Designing a minibinder for a DUF7673 domain protein

The target was a DUF7673 domain-containing protein from Pseudomonadota.

Target sequence: MAGIDLDTRAALERLIAVAQGDTGQSRHVADLLLAWINTCESGGFDPTSLWAIDDALVADSLRLITWVARNRVYPDELGYGDTFEALWRQWRAHTPLL

Starting binder: MDPIEVYESDLPMEERKKELAKALKEEGFSQETSEFLATVYGTALMKKGITEEQFDKLMEYLLN

Here is the predicted structure of the unmutated complex.
Amino acid sequence: MAGIDLDTRAALERLIAVAQGDTGQSRHVADLLLAWINTCESGGFDPTSLWAIDDALVADSLRLITWVARNRVYPDELGYGDTFEALWRQWRAHTPLL
Amino acid sequence: MDPIEVYESDLPMEERKKELAKALKEEGFSQETSEFLATVYGTALMKKGITEEQFDKLMEYLLN
């Protein structure tokens, strides 16, 4: 598959919108998204975070994770580089991105 | 055993996670990726937040 399909992009954009907020779910969704750009070998995403978000967001998260498993593409390659830098500043203010 | 058969089995959840990782590894994913995906899908199953139909669609997407 040469690019991200419309359904997966929509799921990603719904997740981004939640992560940009300040609700109880926003931190959990942000942790998921930021794990995508975090190359830590121990994993940056706690799967039990799925227990703390709405079922619709769980479905969106699973779709995104499944796509990433096959497509090995980072968010900046999809046009979301600035978006993810802003998310990093919002949720990881004390940790350099690199 | 293919991933759908593991997902729909009567195995205890921890055994389902292990067998799912094994099935994904047999599909060509690395050990690390297989274990990660199995944990994510297994965690969603414990929440009972995805249906068999949703899982089948995810597997079709992942394996094709």

Every structure and binding outcome here came from computation, and none was measured.

We began with four replacements in the binder, P3I, D10N, E32M and S34G, and predicted binding was stronger. I3 now brushed the target's T66 and R70, and M32 its E41 and S42, while N10 and G34 made no lasting contact. The binder also shifted: D2 formed a salt bridge with target R70, and I4 and Y7 settled against target L62, although K47 and I50 gave up some packing. Recruiting the binder's N-terminal end may have helped, but no single replacement could be credited. This became the parent sequence.

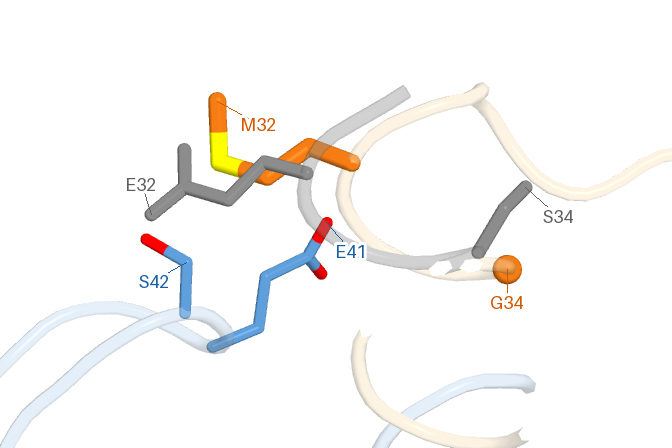
E32M and S34G near target E41 and S42, with old side chains in gray, new ones in orange and target residues in blue. The close-ups each come from a single predicted structure, whose polar contacts are dashed; the text counts only contacts that most of the models share.

Next came Y41H, in the binder's third helix, and predicted affinity was essentially unchanged. Like tyrosine, histidine lay against target L62 and hydrogen-bonded to target T66, so another polar aromatic ring seemed able to do the job. A few contacts elsewhere were traded, and the parent sequence stayed.

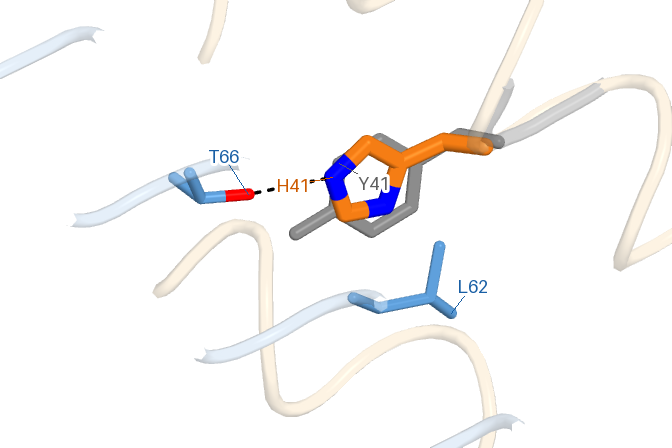
Y41H beside target L62 and T66.

L37E, in the same helix, came out far behind in the prediction. Leucine had rested against target A69, and with glutamate the binder could not be placed reliably. Bringing a charge into a nonpolar contact was probably costly.

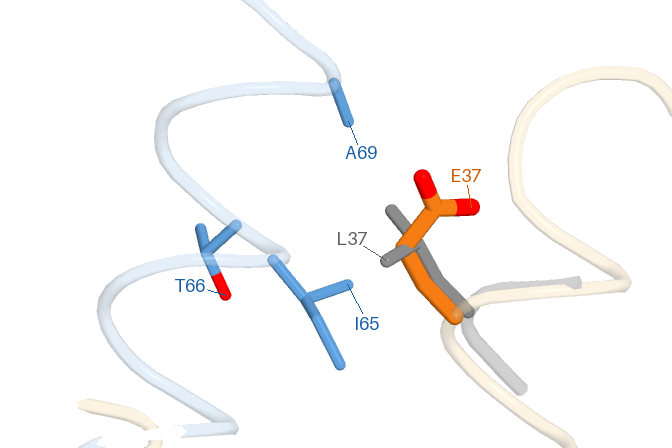
L37E with target I65, T66 and A69.

Pairing T33N with T39F had a neutral predicted effect. Position 33 exchanged a hydrogen bond to target E41 for a glancing contact with target A69, while F39 sat more fully on target P47 than threonine had. Loss and gain may have cancelled, and neither replacement was kept.

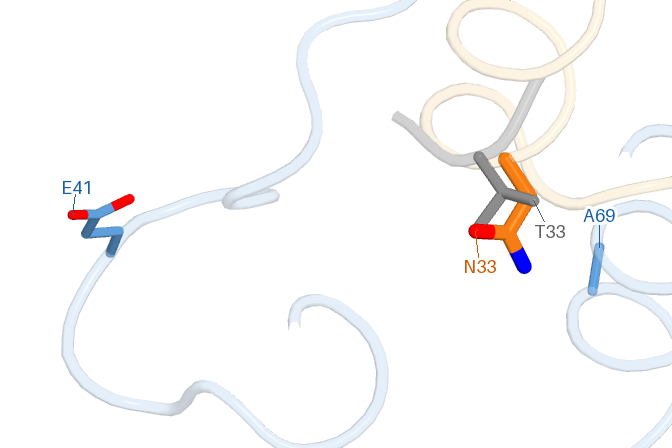
T33N with target E41 and A69.

With I3G and Y41A together, predicted binding was much weaker, and no dependable complex emerged. I3 had only grazed the target, whereas alanine at 41 removed both the ring against target L62 and the hydrogen bond to target T66. That made Y41A the likelier cause, though glycine could also have loosened the first helix.

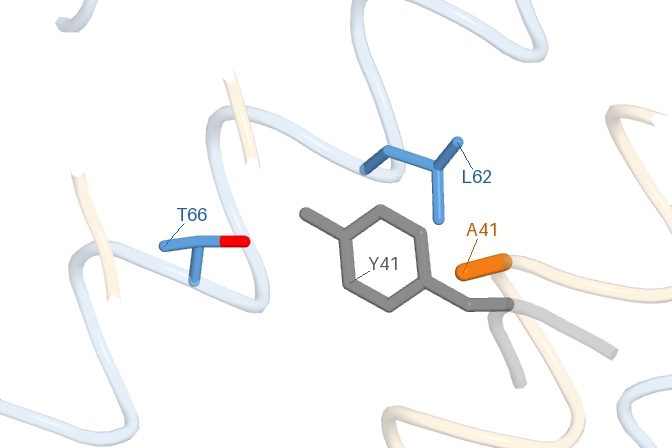
Y41A beside target L62 and T66.

For F36R, the predicted effect was strongly negative. This third-helix phenylalanine had nestled against the target's E41, F45 and I65. Arginine might in principle have paired with the glutamate, but the binding arrangement became uncertain, suggesting that the hydrophobic ring mattered more.

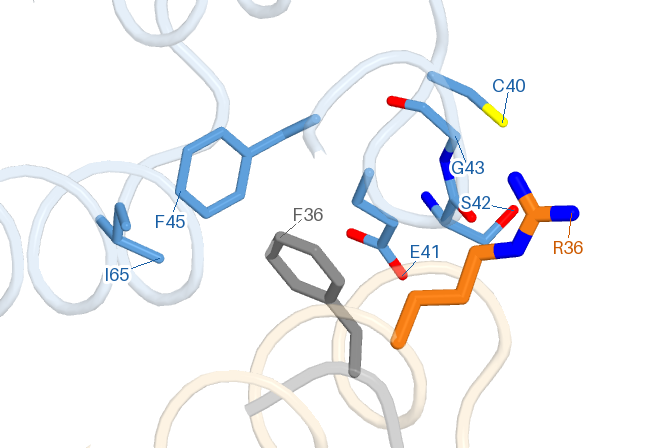
F36R, overlaid on the parent's pose, with target E41, S42, F45 and I65.

The following round combined V40L, Y41Q, T43V and M46I, and predicted affinity was far lower. In the parent sequence, V40 met target F45 and P47, Y41 met target L62 and T66, T43 met target P47, T48 and W51, and M46 also leaned on W51. Reshaping so much of the third helix's binding face left no trustworthy pose, and the blame could not be divided.

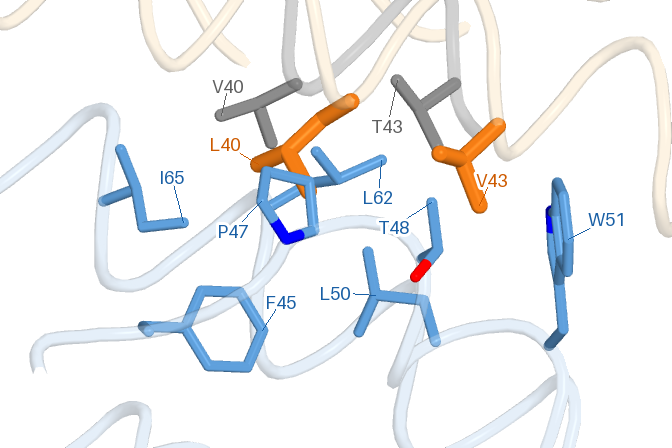
V40L and T43V with target F45, P47, T48 and W51.

L37Q with A44G was expected to reduce affinity sharply. The pair put a polar amide where leucine had met target A69, and removed a methyl group lightly touching target L50, V58 and L62. Glycine also tends to destabilize helices. Either change could explain why the binder found no settled position.

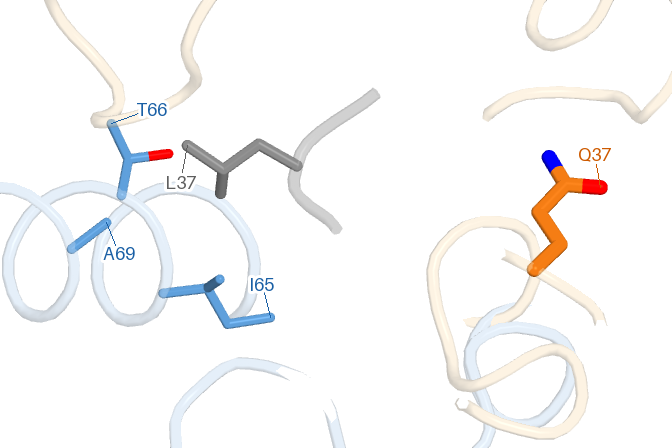
L37Q, superimposed on the parent's pose, with target I65, T66 and A69.

D2Y, in the loop at the binder's N-terminus, fell far behind in the prediction. Aspartate had formed a salt bridge with target R70, which neutral tyrosine could not replace. The pose became unreliable, hinting that this charge pair helped hold the binder in place.

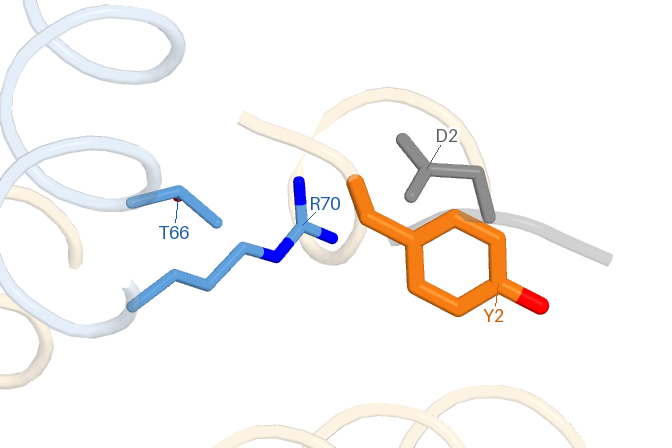
D2Y, laid onto the parent's pose, with target T66 and R70.

We then tried L37Y, and predicted binding was much weaker, with no convincing docked structure. Tyrosine offered plenty of nonpolar surface to target A69, but it was bulkier than leucine and carried a hydroxyl. Taken with the glutamate and glutamine variants, this suggested a site suited to a medium-sized aliphatic side chain.

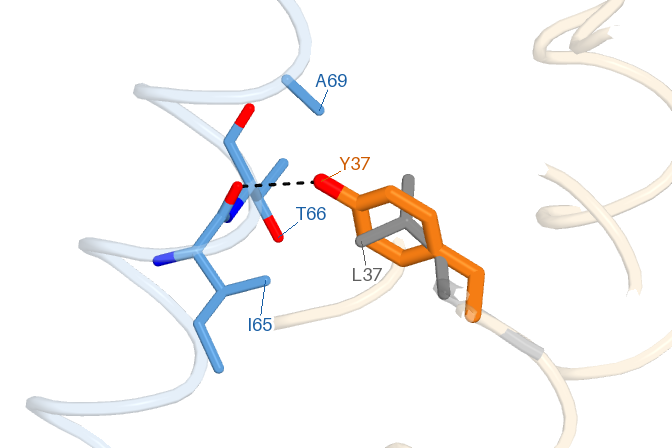
L37Y with target I65, T66 and A69.

Y7Q, in the first helix, gave a far lower predicted affinity. The tyrosine ring had lain against target L62, and a flexible, polar glutamine was presumably a poor partner for that leucine. The model could no longer position the binder with confidence.

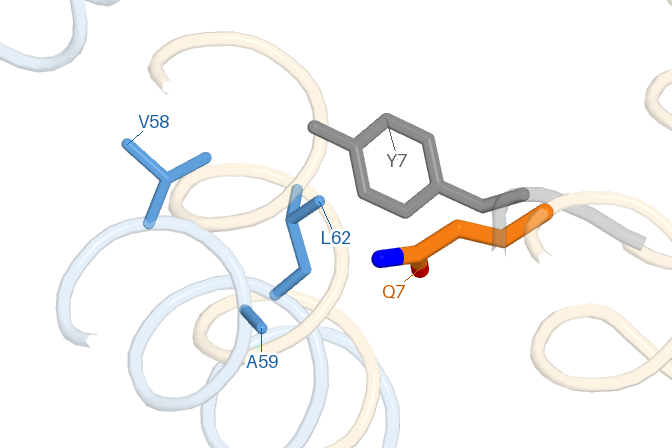
Y7Q, overlaid on the parent's pose, with target V58, A59 and L62.

The combination of Y7F, F29I, T43A and M46E had a large negative predicted effect. F7 kept an aromatic ring, but the loop residue F29 lost the one that had covered target A69 and R70. Near target W51, position 43 shrank and position 46 became charged. With no credible pose to inspect, the cause remained open.

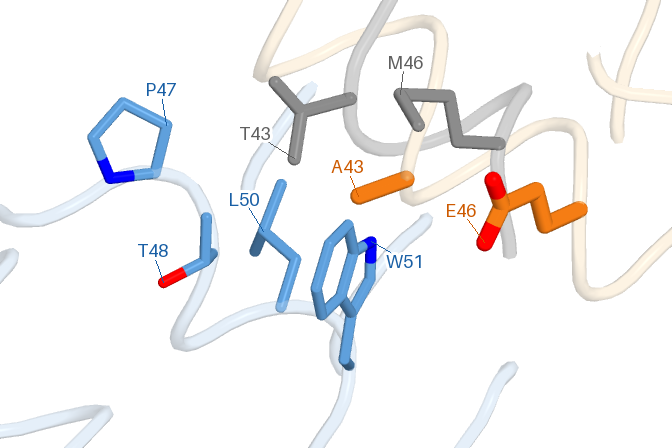
T43A and M46E with target P47, T48, L50 and W51.

E8L together with T39R was expected to enhance affinity. The contacts did not show why: position 8 still only skimmed target A59 and R63, and position 39 only skimmed target P47. Both replacements made the binder less negative, which might suit a target rich in acidic residues, but neither was tested alone. Both entered the parent sequence.

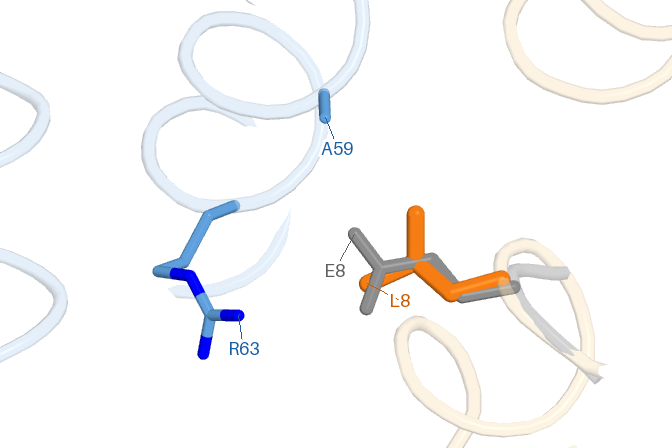
E8L near target A59 and R63.

When D2S and T43I were introduced, predicted binding was much weaker. I43 preserved threonine's contacts with target P47, T48 and W51, including the backbone hydrogen bond to W51. S2, however, lost the salt bridge to target R70 and made no stable contact in its place. That loss was the likelier explanation, consistent with D2Y, although a cost from isoleucine could not be excluded.

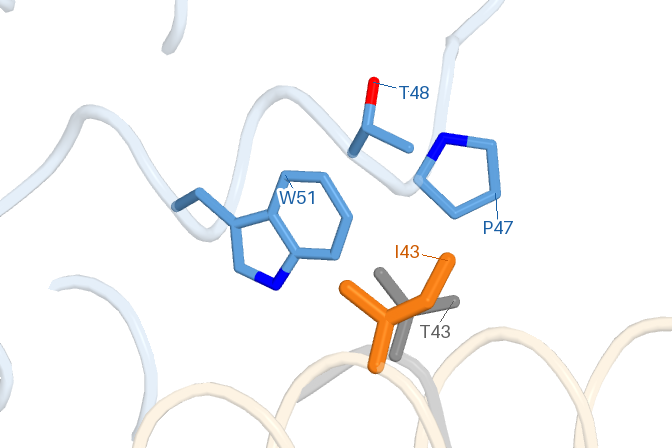
T43I with target P47, T48 and W51.

I4F and E27D came out behind in the prediction. F4, in the first helix, kept its contacts with target L62 and R63 and added target A59, while D27, in the second, retained a salt bridge to target R70. Nothing obvious was lost, so the contacts left this result unexplained. The larger ring or the shorter acid may have fitted less comfortably.

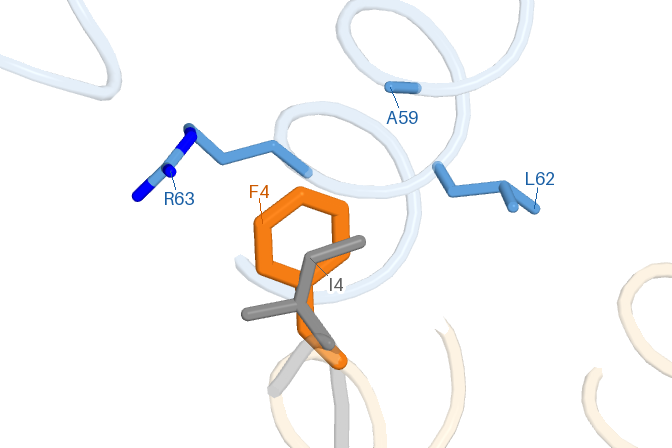
I4F with target A59, L62 and R63.

With K17V, in the second helix, predicted affinity was much higher. Neither lysine nor valine made a persistent contact with the target, and binder F36 even lost its packing against target I65. Any benefit was presumably indirect, perhaps through the binder's own fold. The replacement was kept.

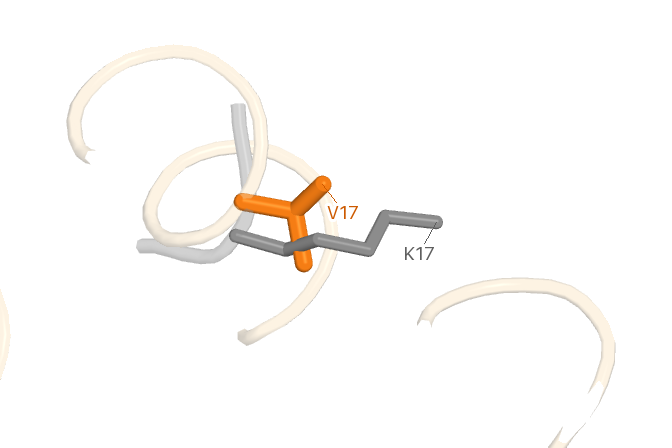
K17V, with no target residue close enough to be drawn.

That variant was the best overall. It carried P3I, E8L, D10N, K17V, E32M, S34G and T39R, had a confidently modelled interface, and came out far ahead of the starting binder in the prediction.

Final binder: MDIIEVYLSNLPMEERVKELAKALKEEGFSQMTGEFLARVYGTALMKKGITEEQFDKLMEYLLN

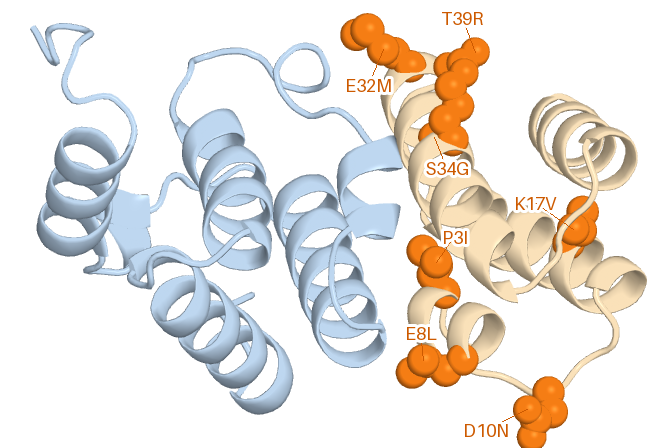
The final complex, with the target in pale blue, the binder in pale orange and side chains that differ from the start as orange spheres.

Taken together, the predictions favored a largely hydrophobic binding face with charge pairs at its edges. On the binder's third helix, that meant an aromatic F36 against target F45, an aliphatic L37 against target A69, and tyrosine or histidine at 41 to meet target L62 and hydrogen-bond to T66. Binder I4, Y7 and A44 added nonpolar cover for L62. Binder V40, T43 and M46 lined the target's P47 and W51 patch, though they were only ever changed in groups. Target R70 was met by the acidic D2 and E27 and the ring of F29, and target D55 by the basic K47.

The predictions argued against removing the acid at binder position 2, putting charged or polar side chains at 7, 36 or 37, enlarging 37 to tyrosine, or changing several central contacts at once. The gains came from replacements that touched the target lightly or not at all, leaving those central residues in place.